Editing a nanobody against SMC1_03020

The target is the bacterial UPF0235 protein SMC1_03020: MRISVRVIPGSSRSDVEPGDPWRVHVHARPAEGKANEELLQILSRHFGVARSAVRILRGHASRSKTVEIGLEDTAMAEDTR

The starting nanobody, numbered sequentially along its chain: DVQLVESGGGLVHPGGSLRLSCAASGRTSGVFLMGWFRQAPGKDREFVAAILLEGGITYYADSVQGRFTISRDNDKNSVYLQMNSLKPEDTAVYYCAALRRDPGDPGGISKLYWGRGTQVTVSS

The predicted pose of the binder on its target:
Amino acid sequence: MRISVRVIPGSSRSDVEPGDPWRVHVHARPAEGKANEELLQILSRHFGVARSAVRILRGHASRSKTVEIGLEDTAMAEDTR
Amino acid sequence: DVQLVESGGGLVHPGGSLRLSCAASGRTSGVFLMGWFRQAPGKDREFVAAILLEGGITYYADSVQGRFTISRDNDKNSVYLQMNSLKPEDTAVYYCAALRRDPGDPGGISKLYWGRGTQVTVSS
Repeated sequence: MRISVRVIPGSSRSDVEPGDPWRVHVHARPAEGKANEELLQILSRHFGVARSAVRILRGHASRSKTVEIGLEDTAMAEDTR
Repeated sequence: DVQLVESGGGLVHPGGSLRLSCAASGRTSGVFLMGWFRQAPGKDREFVAAILLEGGITYYADSVQGRFTISRDNDKNSVYLQMNSLKPEDTAVYYCAALRRDPGDPGGISKLYWGRGTQVTVSS
């Protein structure tokens, strides 16, 4: 499943607002590596999938991203920490 | 603790149509996404379509875009998949899925629940 994501950096709290685009609030400042890692962790928990099942397809250096969610891998996600 | 019951599968000729239904029951509070997956013999389960229960935003696999339509009944925890212009490659077991996050744990890990599946066969 592919979703459009808008990353909201520097937030006091992690939050996921479903929509088109999905608005995902991350603690990390706009440093692209840390924000991307936090984004993948937040989405993997929200969808209950392994972290490897959440992939940025486009927009690695942008706040606007296309993300793929491998929902079929959910059995692995129940064990993910 | 979410129970999902699919119906509407069957045998159709290429170009035909079917409508799948899925009813959710049990601990449905916290379900925020429902959708359909399919698995053909000898292949991996693949995503077909999903709908956000709040706002009604829909998602489709590229292979079904423009042919399949997912919808929901707001009065019931039910979703539907209208399948048009069916092709032999659409032959699979179709599974309903529901994604639930505990309302008391908004930062918690979501859990995906599966139905038993319904067979769709597209054959001349």

All structures and outcomes here are computed predictions, unverified by experiment.

Step 1 was L99V/L112Q, in the binder's CDR3, where L99 had touched target F47 and L112 target L71. Predicted engagement improved over the start, making this the reference. V99 kept its contact, while Q112 hydrogen-bonded to the target backbone at F47 and L71 and reached T74. Binder F32 and L33 gained hydrophobic contacts, although the D62 salt bridge to target R2 and the R101 hydrogen bond to target H46 disappeared. An amide probably suited the exposed backbone, but the edits were not tested separately.

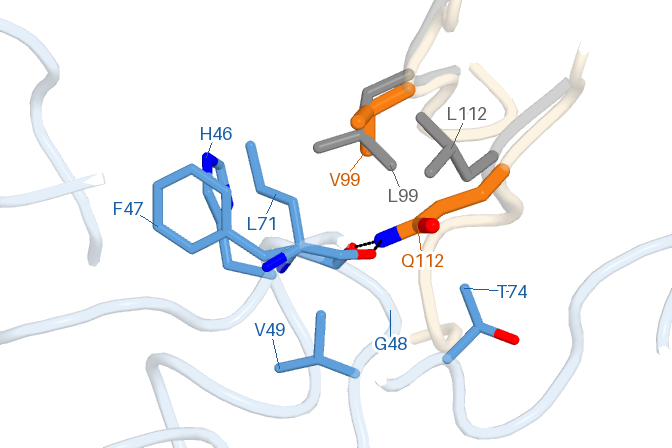
L99V/L112Q beside target F47, L71 and T74, with old side chains gray, new ones orange and target residues blue. In every panel, a dashed line is a polar contact in that particular model; the discussion ignores those that don't recur across predictions.

Step 2 was L33I/L52Y. In CDR1, L33 had rested against target M1, F47 and L71; in CDR2, L52 lay against target P18 and W22. Afterward, predicted affinity was far lower. I33 retained only target F47, while Y52 kept its partners and hydrogen-bonded to target H46. That bond apparently could not offset the lost packing.

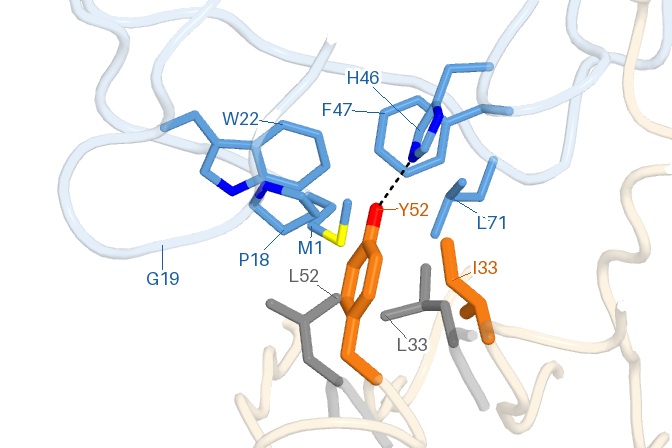
L33I/L52Y with target M1, P18, W22, H46, F47 and L71.

Step 3 paired F32Y/Y113M. CDR1's F32 had contacted target H46 and F47, while CDR3's Y113 had no lasting partner. Modelled binding went down. Y32 hydrogen-bonded to the backbone of target H46 but left F47, and M113 stayed uninvolved. Trading nonpolar contact for a polar bond may have been the cost.

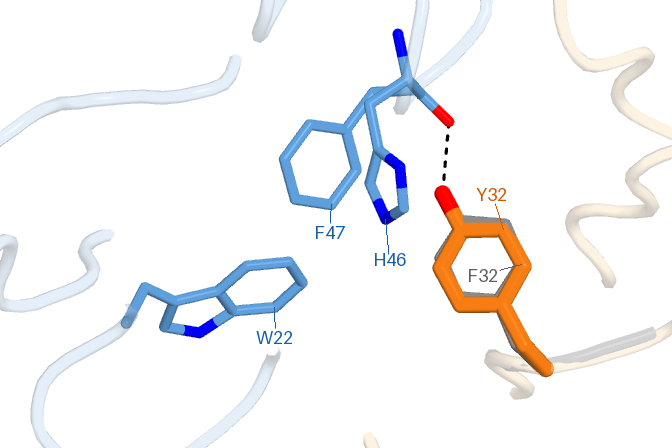
F32Y with target W22, H46 and F47.

Step 4 tried F32K/V99F/K111Y. Binder F32 and V99 had shared target F47, and K111 had no regular contact. Binding dropped sharply, per the model, which could not place the nanobody reliably. A charge beside the target's aromatic patch was one plausible cause.

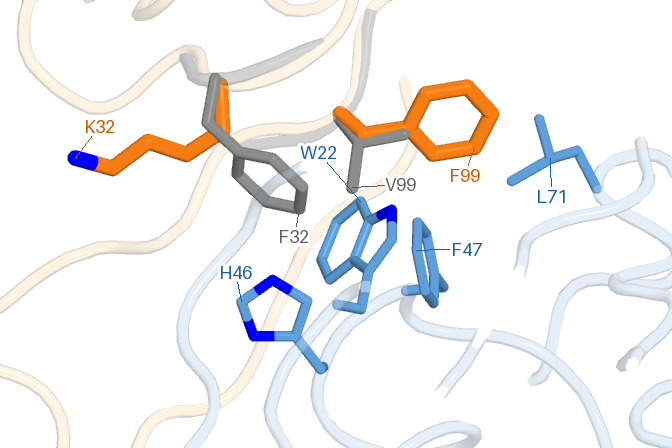
F32K/V99F laid onto the reference pose, with target W22, H46, F47 and L71.

Step 5 was Y59W/G108Q. CDR2's Y59 had lain against target M1 and I3 and hydrogen-bonded to W22; CDR3's G108 only grazed target R45. The variant was expected to bind about as tightly, and the reference stayed. W59 touched the same residues without the hydrogen bond, and Q108 remained peripheral. A broad ring seemed enough at 59.

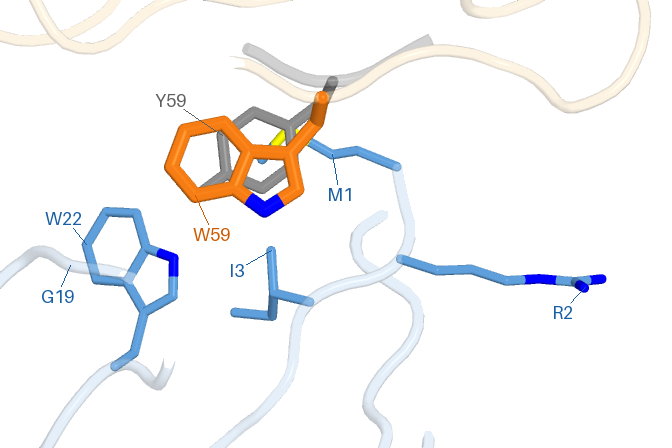
Y59W with target M1, I3 and W22.

Step 6 was I109A/S110I/Y113T, all in CDR3. I109 had touched target R45 and M76. S110 had hydrogen-bonded to the target backbone at R45 and H46 and touched F47, while Y113 had no steady partner. Predicted engagement was greatly reduced. A109 lost contact, T113 made none, and I110 sat against target H46, F47 and G48 without serine's hydrogen bonds. Added bulk may have pushed the two backbones apart.

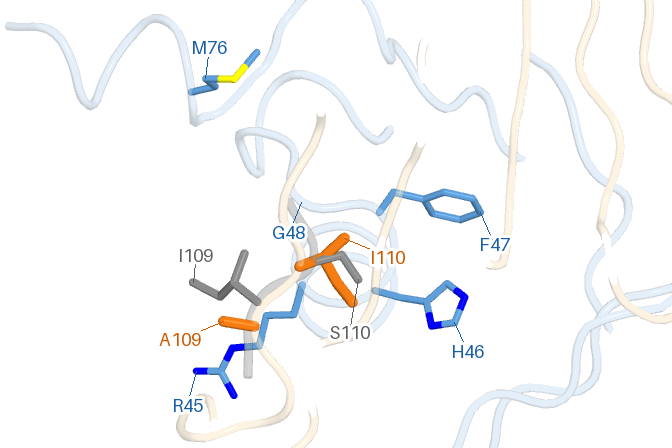
I109A/S110I with target R45, H46, F47, G48 and M76.

Step 7 combined L33Q/Y59R/Q112F. Binder L33 and Y59 had both covered target M1, and Q112 had bonded to the target backbone at F47 and L71. Computed affinity was much lower, and the nanobody bound in a different orientation. Q33 only brushed target L71, R59 moved to target F47, V49 and T74, and F112 met target M1, W22 and F47. Polar residues at hydrophobic positions, and the reverse at 112, probably undermined the original fit.

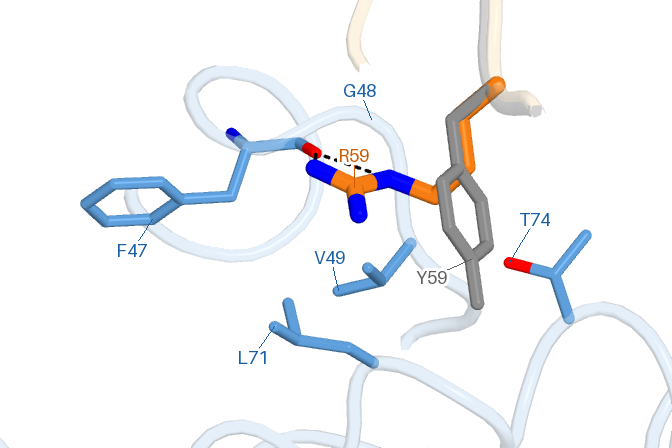
Y59R with target F47, V49 and T74, the earlier binder superimposed.

Step 8 was L52F/V99I/G108S. Binder L52 had contacted target P18 and W22, V99 touched target F47, and G108 skimmed target R45. Predicted binding was down steeply. F52 swapped target P18 for F47, while I99 and S108 behaved like their predecessors. As in step 2, binder F32 lost target F47 and I57 lost target D20, suggesting that a ring at 52 disturbed its neighbors.

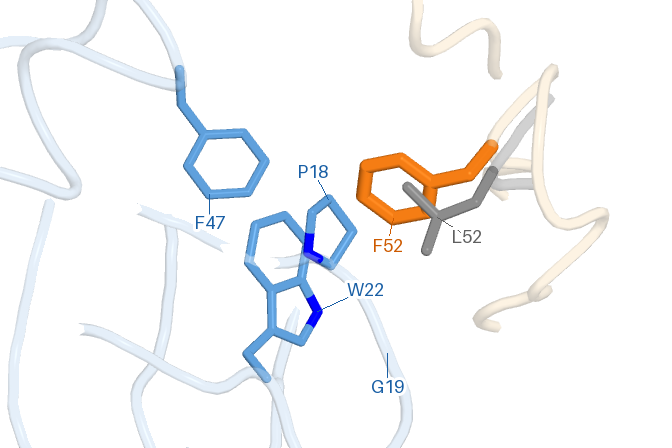
L52F with target P18, W22 and F47.

Step 9 tried V99Y/I109P/Q112L. Binder V99 had touched target F47, I109 had leaned on target R45 and M76, and Q112 had bonded to the target backbone. Binding fell heavily, per the model. Y99 reached target L71 and hydrogen-bonded to its backbone, but P109 hardly met the target and L112 kept only target T74. Binder L33 also lost contacts. Losing the amide and stiffening the loop with proline were both plausible costs.

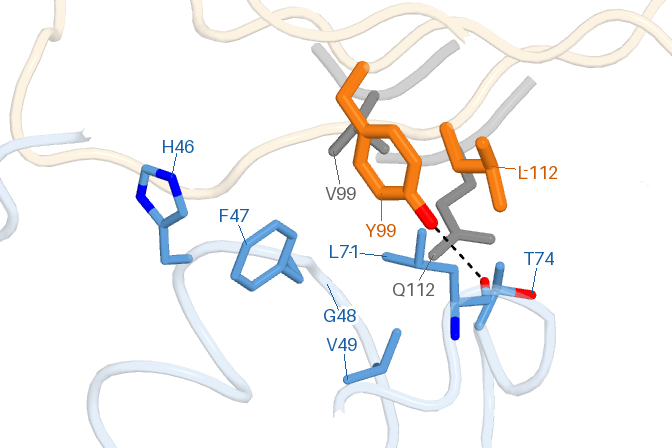
V99Y/Q112L with target F47, L71 and T74.

Step 10 was V99Y/S110G/Y113F. Binder V99 had sat against target F47, S110 had bonded to the target backbone at R45 and H46, and Y113 had no stable contact. These edits were predicted to leave the nanobody binding more tightly, and it became the reference. Y99 touched target L71 and bonded to its backbone, G110 kept the backbone-to-backbone bond with target R45, and F113 stayed out of contact. Binder F32 gained target W22, and the binder's own framework F47 gained target L71. Since Y99 also appeared in step 9, its value probably depended on its company, here Q112 and a compact G110.

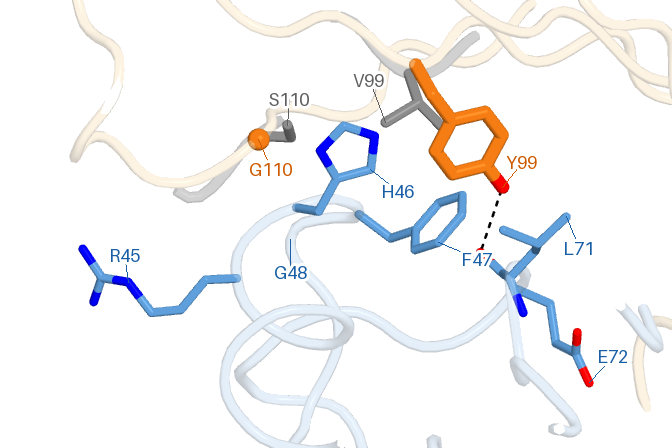
V99Y/S110G with target R45, H46, F47 and L71.

Step 11 was G108V/G110I. Binder G108 had been at the fringe of target R45, and G110 had bonded to that residue's backbone. Predicted engagement was far below the reference, with no dependable binding position. Branched side chains likely hindered the loop's close approach.

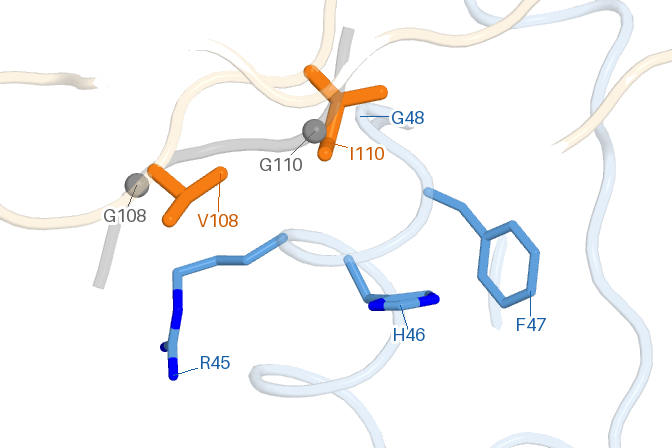
G108V/G110I with target R45, H46, F47 and G48.

Step 12 was L33T/A50P/Y99T. Binder L33 had contacted target M1 and L71, CDR2's A50 had just reached target M1, and Y99 had bonded to target L71. Expected affinity was much lower, and no convincing complex formed. The threonines may have been too short, and proline may have distorted the binder's strand.

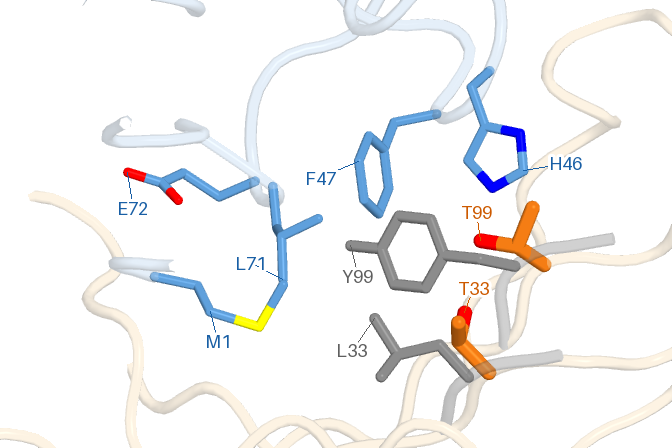
L33T/Y99T laid onto the reference pose, with target M1, F47 and L71.

Step 13 paired G110Y/Q112Y. Binder G110 had bonded to the target backbone at R45, and Q112 by now did so at G48, L71 and D73. Modelled binding was far down, and the nanobody docked differently. Y110 went to target M1 and R2, and Y112 to target G19 and D20. The rings probably could not fit where the loop had met the backbone.

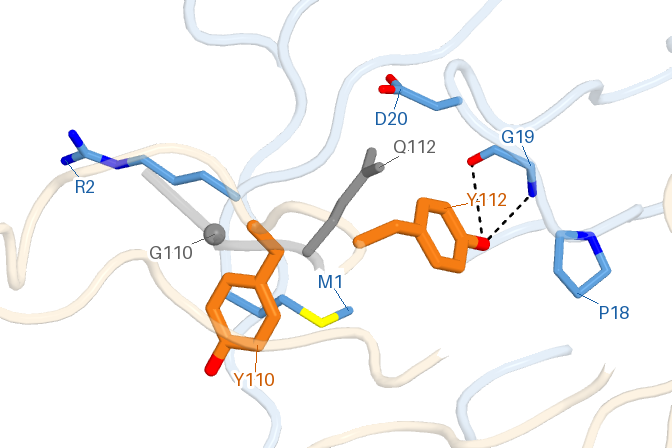
G110Y/Q112Y with target M1, R2, G19 and D20, the earlier binder superimposed.

Step 14 tried Y59N/Y99F/G110I. Binder Y59 had engaged target M1, I3 and W22, while Y99 and G110 had bonded to the target backbone at L71 and R45. Binding dropped greatly, per the model, and the arrangement was uncertain. The lost ring at 59, the missing hydroxyl at 99 and bulk at 110 could each have contributed.

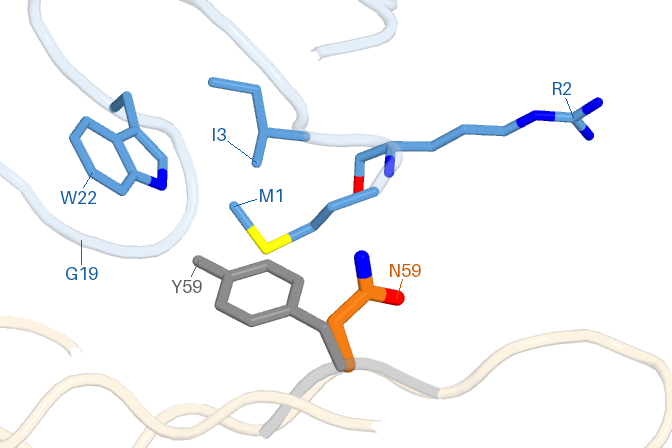
Y59N laid onto the reference pose, with target M1, I3 and W22.

Step 15 was Y99N/G110K, replacing the binder's links to target L71 and R45. The variant was predicted to bind far less tightly and had no trustworthy placement. Asparagine may have lacked the reach, and lysine put length and positive charge near the target's arginine.

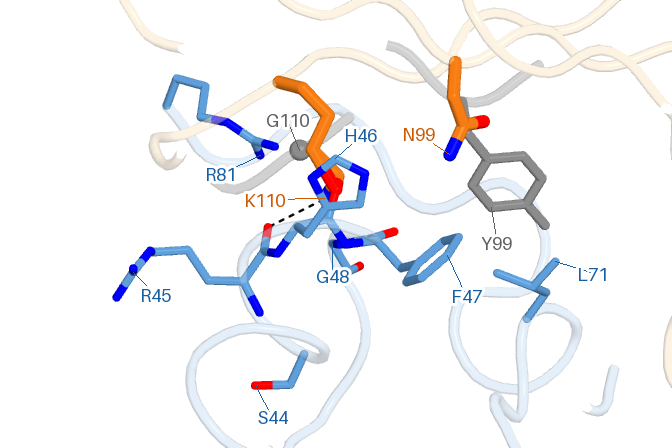
Y99N/G110K with target R45, H46, F47 and L71.

Step 16 was Y59F/Y99F/G110K. The binder's tyrosines had hydrogen-bonded to target W22 and L71, and G110 to target R45. Predicted engagement was greatly reduced, with no well-defined complex. Every residue larger than serine tried at 110 had come with a large predicted loss, though always alongside other edits, so the missing hydroxyls could not be judged separately.

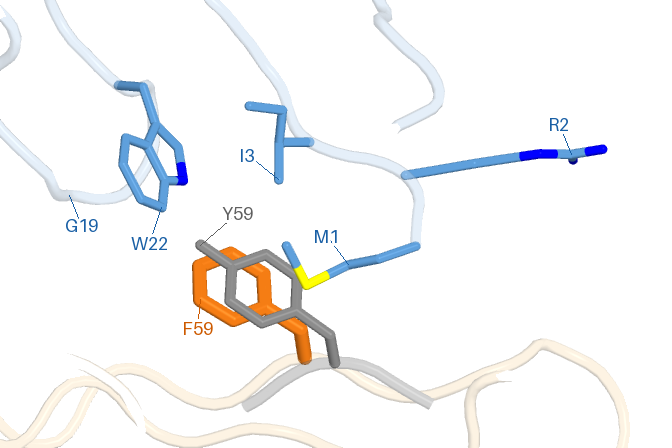
Y59F with target M1, I3 and W22.

The best design came from step 10, carrying L99Y/S110G/L112Q/Y113F relative to the start. It was predicted to bind better than the starting nanobody, with moderate confidence in its interface.

Its sequence: DVQLVESGGGLVHPGGSLRLSCAASGRTSGVFLMGWFRQAPGKDREFVAAILLEGGITYYADSVQGRFTISRDNDKNSVYLQMNSLKPEDTAVYYCAAYRRDPGDPGGIGKQFWGRGTQVTVSS

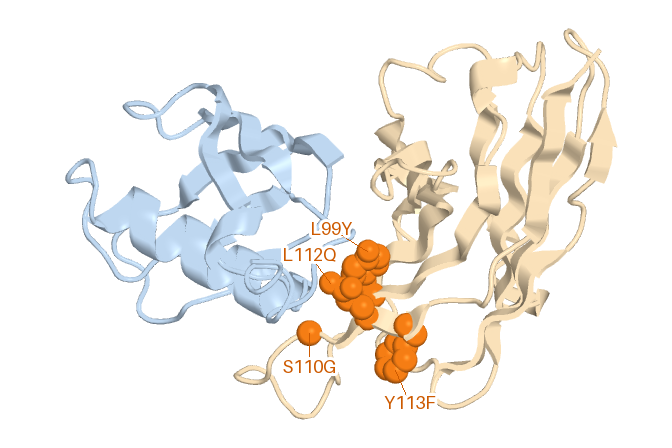
The final complex, with the target pale blue, the binder pale orange and side chains that differ from the start as orange spheres.

The predictions favor a binder that covers the target's hydrophobic M1, W22, F47 and L71 and hydrogen-bonds to the nearby backbone. On the binder, that means phenylalanine at 32, leucines at 33 and 52, and tyrosine or tryptophan at 59, supported by framework F37 and F47. In CDR3 they favor glutamine at 112 for the backbone around target L71, and tyrosine at 99 together with glycine at 110, which lies close against target R45. They disfavor bulk at 110, rings at 52, polar replacements at 32 or 33, and loss of the amide at 112. Because every step combined edits, these preferences remain inferences.